The target was a bacterial putative collagen-binding domain-containing protein.

Target sequence: MRNNLGYTVSYANKMDLAKMTPKGGLSSTGYCLAQTPSVGAEYLVYAPNGGSFTVNLSATTRVLNVEWFDPSSGSTTSGGSVSGGSTQTFTPPFSGDAVLYLVDAAGHN

Starting nanobody (VHH), numbered sequentially along the chain: QVQLVESGGGLVRPGGSLRLSCAASGSILNNLLVGWYRQAPGKQRELVARILFSGFTYYADSVKGRFTISRDNAKNAVYLQMNSLKPEDTAVYYCNAEDFRDEGVEYWGQGTQVTVSS

Folding the sequences together gives this model.
């Protein structure tokens, strides 16, 4: 059973969803919501098949915090951080579909 | 290309319920980010609810706990169940869709009036 409803409530409390728009071309998965100001950028990426994928982070040069959400377990896992400025490869730390959340270390909250 | 048709608006007393429907054509729901916006007289259009990838949902603070967005892939439709309606919910409600493949392109329905009054 997926815990998507609980996950959605948690991410809504962290994300500025009013400003995020589809930018599917930023990820190899085709499923990306983002807002990309130079400060305060955030990305939400869905990988329906799991496995490694890319995200084009060239809109910001700042450090982004990495969070993973496993829809099958409802668990979140920190992925550390990554610098923007280029396309990066991400590998979920679990099998199955995956959600990646990236947010500027300065954040918007 | 993508067409959105809203229905289900009307006049209702405070505390009542309405269910809005948005039927989409020209693309399947999996390719679309669908949301409901509303615009009251003299106000800017505001986001009310969105349904994200795989059924993830977002709600504006003003409607949390009262409104529920859902989708039916077989009917290619999105719904907004509105409970405990207040006069402040009076507005034209618009369905909006953005296609992940056509970034920056938005599609809007015609709007449906919701009026909450004694």
């Amino acid at each position: 059973m997926r815990n998507n409803l609980g996950y959605t409530v948690s991410y809504a409390n962290k994300m500025d969803l009013a400003k995020m728009t589809p930018k599917g071309g930023l990820s190899s998965t085709g499923y990306c919501l983002a807002q990309t100001p130079s400060v305060g950028a955030e990305y939400l990426v869905y990988a329906p098949n799991g496995g490694s994928f890319t995200v084009n982070l060239s809109a910001t040069t700042r450090v982004l915090n990495v969070e993973w959400f496993d829809p099958s377990s409802g668990s979140t896992t920190s992925g550390g951080s990554v610098s923007g400025g280029s396309t990066q490869t991400f590998t979920p730390p679990f099998s199955g579909d995956a959600v990646l959340y990236l947010v500027d270390a300065a954040g918007h909250n | 290309q993508v067409q959105l048709v809203e229905s289900g608006g009307g006049l209702v007393r405070p505390g009542g319920s309405l269910r809005l429907s948005c039927a989409a054509s020209g693309s399947i729901l999996n390719n679309l980010l669908v949301g409901w916006y509303r615009q009251a007289p003299g106000k800017q259009r505001e986001l009310v609810a969105r349904i994200l990838f795989s059924g993830f949902t977002y709600y504006a603070d003003s409607v949390k706990g009262r409104f529920t967005i859902s989708r039916d892939n077989a009917k290619n439709a999105v719904y907004l169940q509105m409970n405990s309606l207040k006069p402040e919910d009076t507005a034209v409600y618009y369905c909006n869709a953005e296609d992940f493949r056509d970034e920056g392109v938005e599609y809007w329905g015609q709007g449906t009036q919701v009026t909450v009054s004694s």

All structures and outcomes described here were computed predictions, not laboratory measurements.

In comparison to the starting sequence, the mutant carrying L52M+E103R showed a predicted loss of affinity. Binder L52 in CDR2 had rested against target L33, while E103 in CDR3 had contacted target K23 and hydrogen-bonded to the backbone of G24 and G25. The mutant could not be placed reliably, and the effects of the two changes could not be separated.

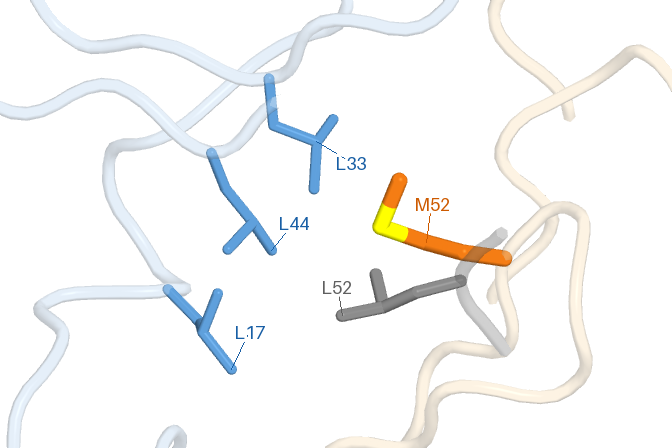
L52M overlaid on the parent pose near target L17, L33 and L44, with the old side chain gray, the new one orange and target residues blue. Dashes in these pictures mark polar contacts in a single prediction; only those that persist from model to model count as bonds in the text.

Introducing E98R into the binder left its predicted affinity about the same, and the parent sequence was kept. Both glutamate and arginine at this CDR3 position lay against target P22, suggesting that charge mattered little there. CDR2 added contacts with target L44, V45 and P71, while binder F100 lost contact with target P22.

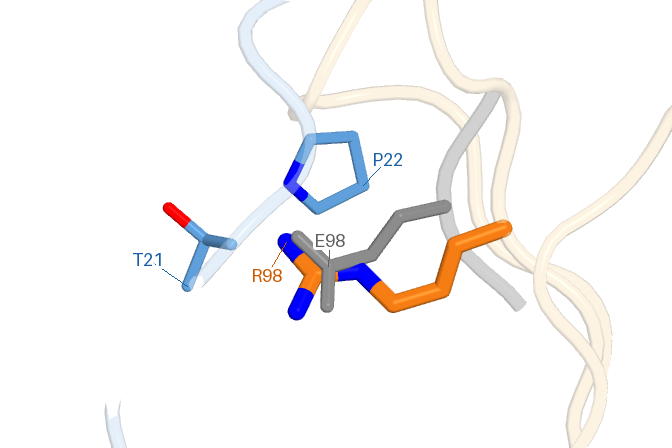
E98R beside target T21 and P22.

For binding to the target, L33Q was predicted to be detrimental. This CDR1 leucine had touched target P22 and L33, and the glutamine mutant had no dependable pose. A polar amide was probably a poor match for those nonpolar side chains.

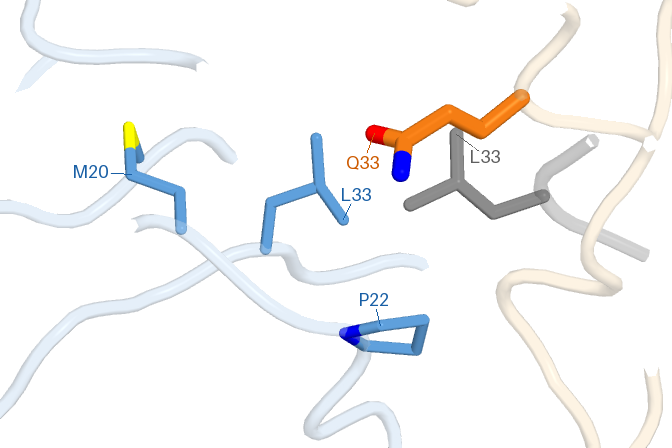
Binder L33Q with target M20, P22 and L33.

The E98D+F100L mutant's computed affinity decreased. In the parent sequence, both CDR3 residues met target P22, and F100 also reached target L33. Smaller side chains may have covered this surface less well, but the mutant's placement was too uncertain to show it.

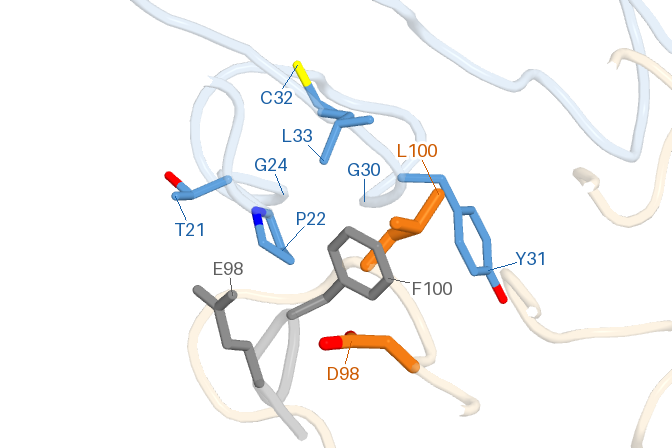
E98D+F100L near target P22, Y31 and L33.

F56Q weakened modelled binding. The CDR2 phenylalanine had leaned on T8 in a target helix, whereas no reliable binding arrangement emerged with glutamine. The result suggested that this site preferred a hydrophobic ring to a flexible polar group.

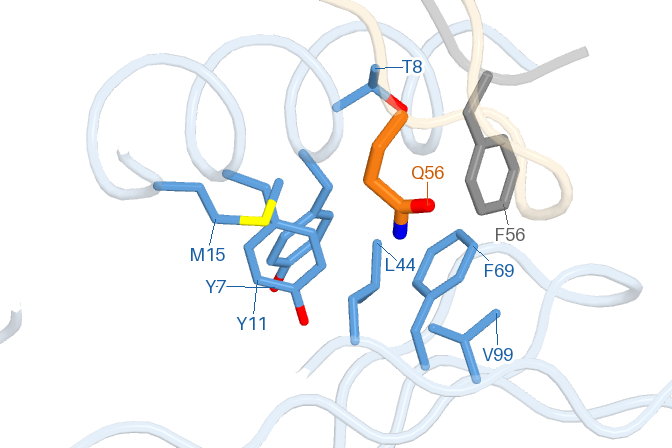
F56Q among target T8, Y11, M15 and L44.

The predicted effect of E103Q was to leave affinity essentially unchanged, and the change was not kept. Glutamine preserved the contact with target K23 but gave up the hydrogen bonds to the G24 and G25 backbone. Neither those bonds nor the negative charge appeared essential.

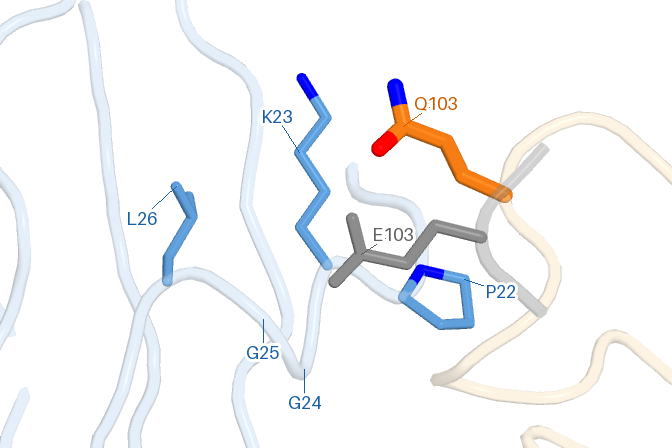
E103Q alongside target K23, G24 and G25.

Relative to the parent sequence, the binder carrying R50Y+F53I showed a large loss of predicted affinity. In CDR2, R50 had hydrogen-bonded to the backbone of target L17 and M20, and F53 had sat against target Y31 and Y46. The mutant gave no trustworthy pose. Losing either arginine's hydrogen-bond donors or phenylalanine's flat ring could have contributed.

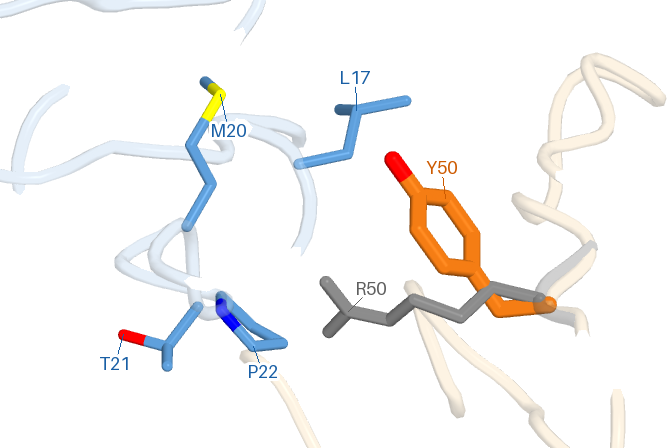
R50Y superimposed on the parent pose, with target L17, M20, T21 and P22.

Introducing L52I raised the binder's predicted affinity, and this mutant became the parent sequence. Isoleucine touched target L33 as leucine had. Elsewhere, binder N31 gained a hydrogen bond to target Y31, and binder F56 reached target L44. Branching closer to the backbone may have settled CDR2 against the target strands while keeping the position hydrophobic.

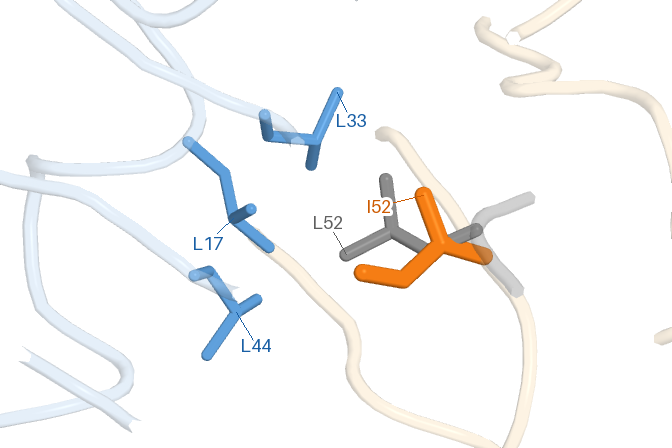
L52I facing target L17, L33 and L44.

For modelled binding, G55I was beneficial, and it was carried forward with L52I. Glycine had made no persistent contact, whereas isoleucine extended from CDR2 to the rings of target Y46 and P71, probably filling unused nonpolar space. Binder F56 also gained contact with target A12. The hydrogen bond from binder N31 to target Y31 disappeared, so it was not needed for this gain.

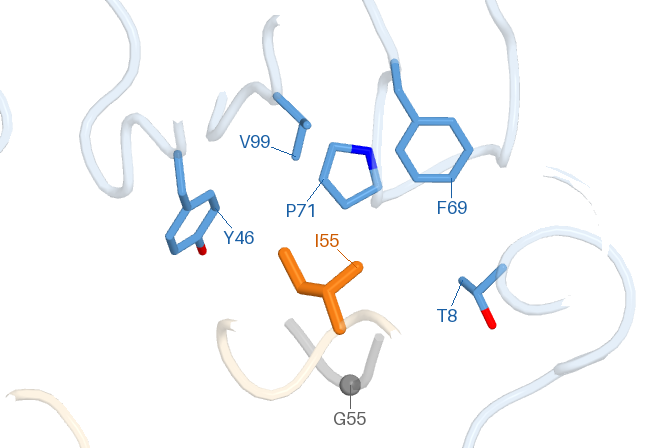
G55I with target T8, Y46, F69 and P71.

The I28T+S54G mutant's predicted affinity increased, and both changes entered the parent sequence. Position 28 in CDR1 had no stable contact before or after. S54 had none either, but G54 formed a main-chain hydrogen bond with target L5. Binder N30, F53 and I55 gained contacts with target M1, L33 and R2, respectively. Glycine may have eased a CDR2 turn beside the target's N-terminal loop, although neither change was tested alone.

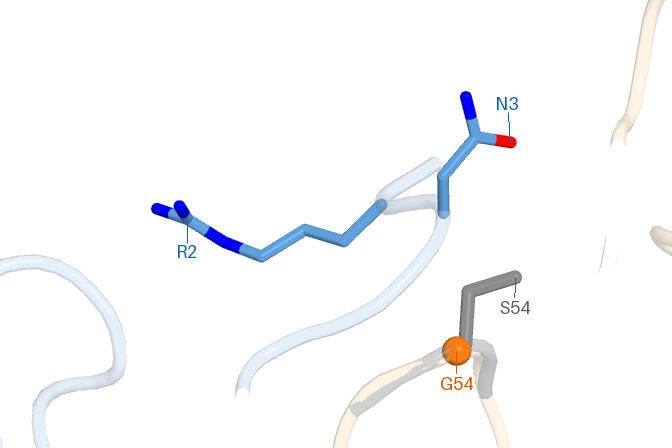
S54G next to target R2 and N3.

F53I greatly weakened predicted binding. Phenylalanine had by now spanned the target strand residues Y31, L33, L44 and Y46, of which isoleucine retained only Y46. Binder N30 also lost contact with target M1, and binder G54 and I55 with target L5. The broad ring seemed both to cover the strands and to position its neighbours.

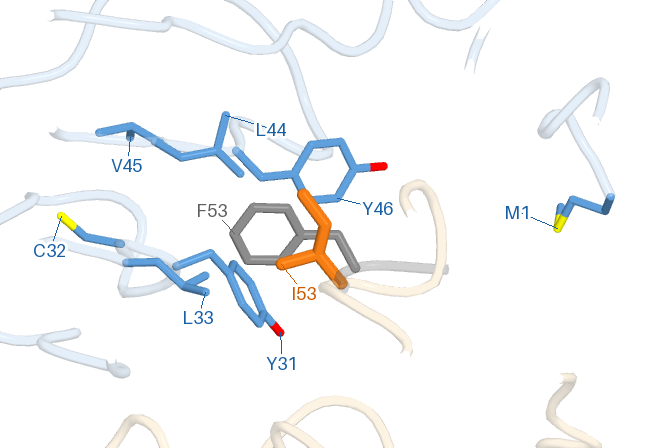
F53I against target Y31, L33, L44 and Y46.

The computed effect of E106D was to keep affinity about level, so the parent sequence stood. Neither acidic residue at this CDR3 position engaged the target steadily. Binder I55 lost a backbone hydrogen bond to target T8, and binder F56 lost contact with target T8 and A12, shifts that no contact at position 106 explained.

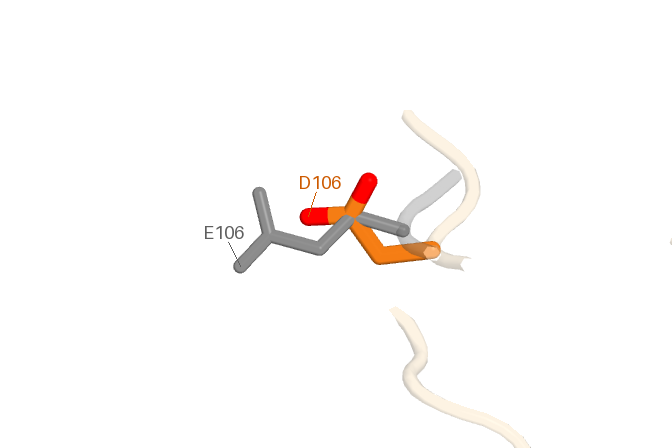
E106D, with no target residue near enough to be drawn.

Compared with the parent sequence, the binder carrying N30D+E106D showed no appreciable change in predicted affinity and was not adopted. Aspartate at CDR1 position 30 touched target M1 as the similarly shaped asparagine had, and position 106 stayed unengaged. The contact of binder F56 with target A12 and a hydrogen bond from framework N73 to target N3 were lost without evident cost.

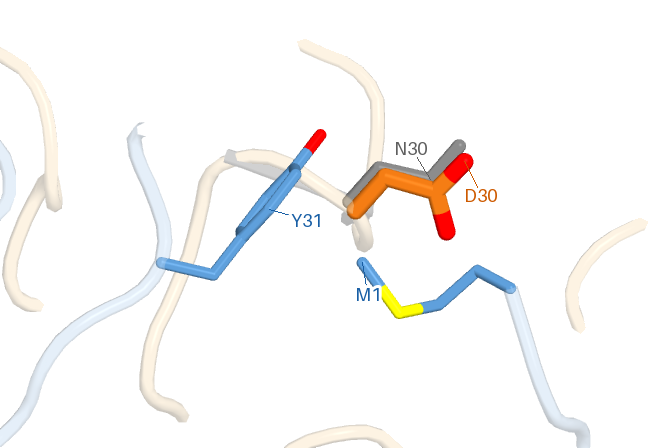
N30D near target M1 and Y31.

Introducing D102N+E106D maintained the modelled affinity, and the parent sequence was again retained. Neither CDR3 position made lasting contact with the target in either form, which probably explained why removing one charge and shortening another side chain had so little effect.

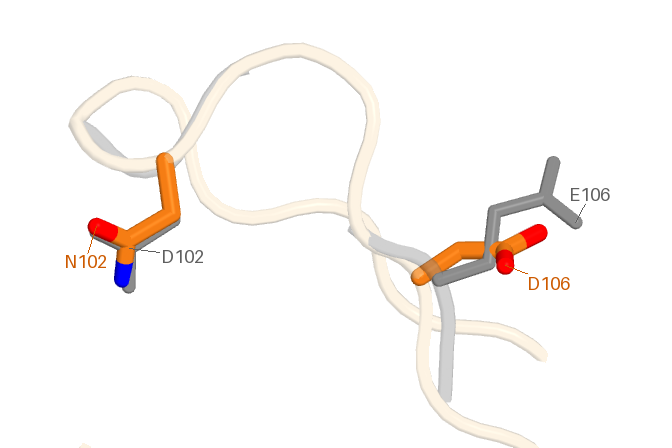
D102N+E106D, with no target residue within drawing distance.

For predicted binding, F56W was detrimental. Phenylalanine had occupied a largely hydrophobic pocket between target helix residues T8, Y11 and A12, loop residue M15, and strand residues L44, F69 and V99. Tryptophan reached target Y7 but no longer met T8, A12 or M15. Hydrogen bonds from binder I55 to target T8 and from binder R71 to target R2 also vanished, as did the contact of binder N30 with target M1. The larger ring was probably too bulky to sit in the same way.

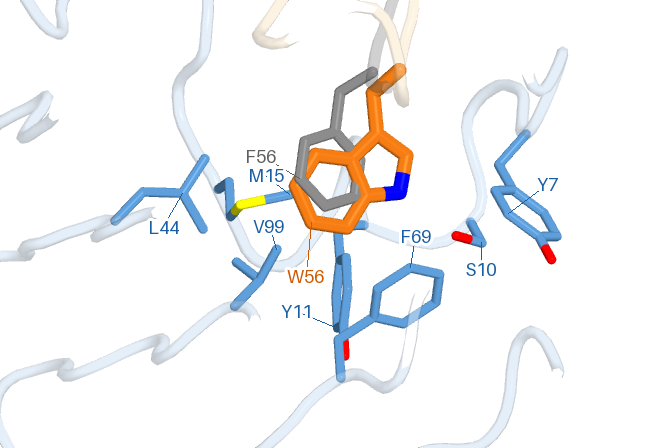
F56W among target Y7, Y11, M15, L44, F69 and V99.

The N30S+F100Y mutant's computed affinity was roughly maintained, and neither change was kept. Serine lost contact with target M1 and only grazed Y31. Tyrosine preserved F100's main-chain hydrogen bond with target G24 and its contacts with Y31 and L33, though not those with P22 and C32. Binder F53 parted from target L33, and binder G54 and I55 from target L5. A six-membered aromatic ring at position 100 may have preserved the packing that mattered most.

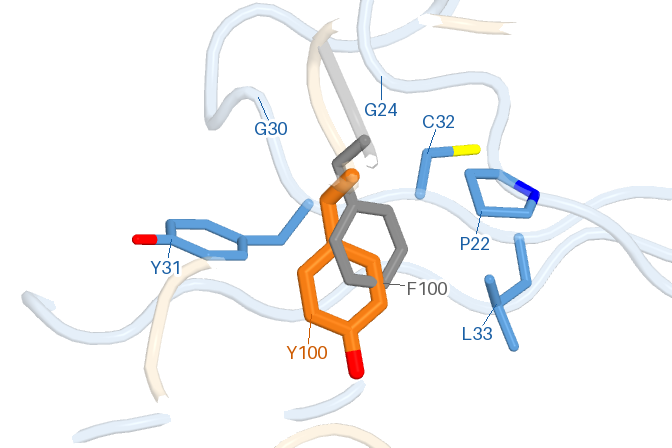
F100Y with target P22, G24, Y31 and L33.

L32Y+G54N had little effect on predicted binding and was not carried forward. Position 32 in CDR1 remained without steady contact. N54 lost glycine's hydrogen bond to target L5 and only brushed M1 and R2. Binder N30, I55 and F56 lost contact with target M1, L5 and M15, respectively. A new hydrogen bond from binder R50 to the target A18 backbone and a salt bridge from binder E103 to target K23 may have compensated. Asparagine, like glycine, also accommodates unusual turn geometry.

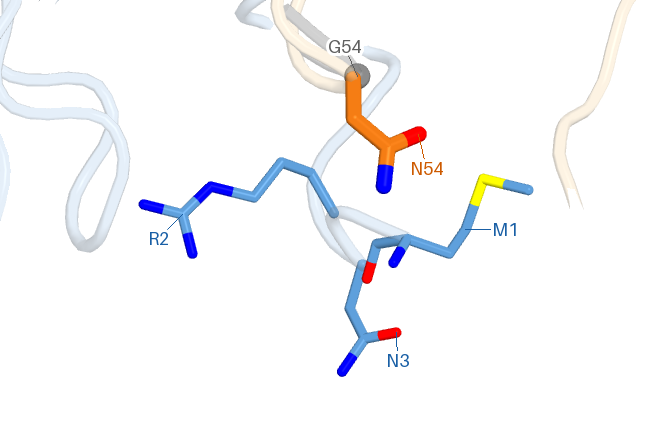
G54N beside target M1, R2 and N3.

The modelled effect of I55G was to lower affinity sharply. Isoleucine had contacted target R2, L5, T8, Y46 and P71 and made a backbone hydrogen bond to T8, whereas glycine merely skimmed L5. Binder N30, F53 and G54 also lost their respective interactions with target M1, L33 and L5. This reversion supported the inference that isoleucine bridged the target's N-terminal segment and its Y46 and P71 surface.

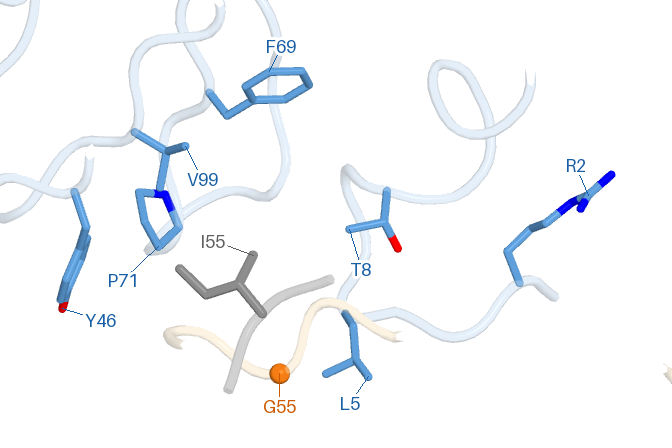
I55G with target R2, L5, T8, Y46 and P71.

Against the parent sequence, the binder carrying F100H showed a large drop in predicted affinity. Histidine kept the main-chain hydrogen bond with target G24 but lost the packing against P22, Y31, C32 and L33. Binder F53 picked up target C32, while interactions with target M1, R2 and L5 thinned. The smaller, more polar ring apparently could not cover this patch as phenylalanine or tyrosine had.

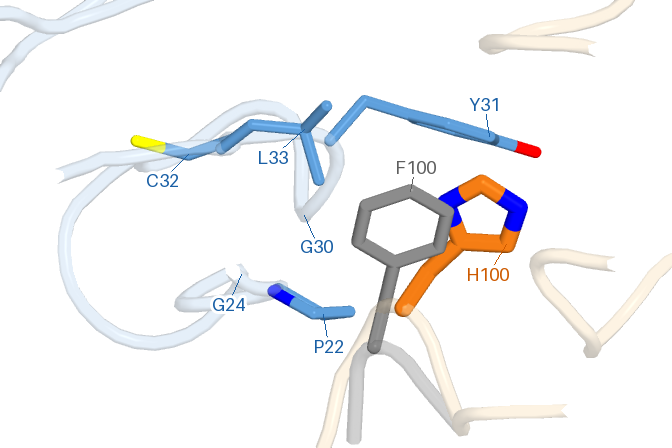
F100H near target P22, G24, Y31, C32 and L33.

The best design overall carried I28T+L52I+S54G+G55I. It was predicted to bind far better than the starting nanobody, and its interface was modelled with confidence.

Final sequence: QVQLVESGGGLVRPGGSLRLSCAASGSTLNNLLVGWYRQAPGKQRELVARIIFGIFTYYADSVKGRFTISRDNAKNAVYLQMNSLKPEDTAVYYCNAEDFRDEGVEYWGQGTQVTVSS

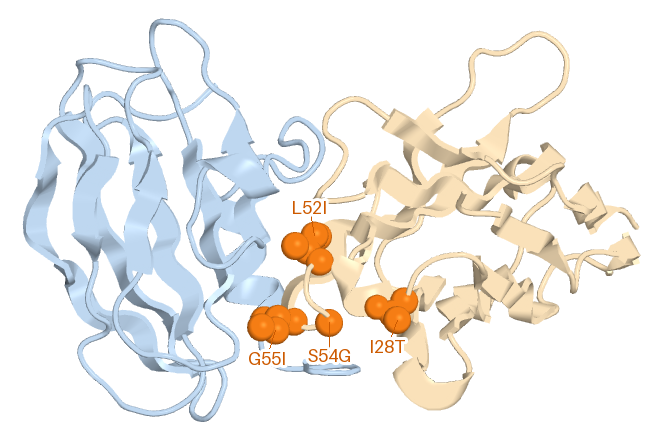
The whole final complex, with the target pale blue, the binder pale orange and side chains that differ from the start shown as orange spheres.

The predictions favored a closely fitted hydrophobic CDR2, supported by an aromatic residue in CDR3. They preferred isoleucine at binder position 52 against target L17 and L33, phenylalanine at 53 across the target strands, isoleucine at 55 against target Y46 and P71, and phenylalanine at 56 in the pocket between helix and strands. Position 100 suited phenylalanine against target Y31 and L33, with tyrosine tolerated in a double mutant, and binder position 33 suited leucine beside target P22. Glycine or asparagine at 54 and the backbone-binding arginine at 50 were supported only by paired changes.

Changes to the polar binder residues at 30, 102 and 106, like E98R and E103Q, offered little predicted benefit. The changes to avoid were those that made the central contacts more polar (L33Q, F56Q, F100H), removed their packing surface (F53I, I55G) or enlarged a ring that already fitted (F56W).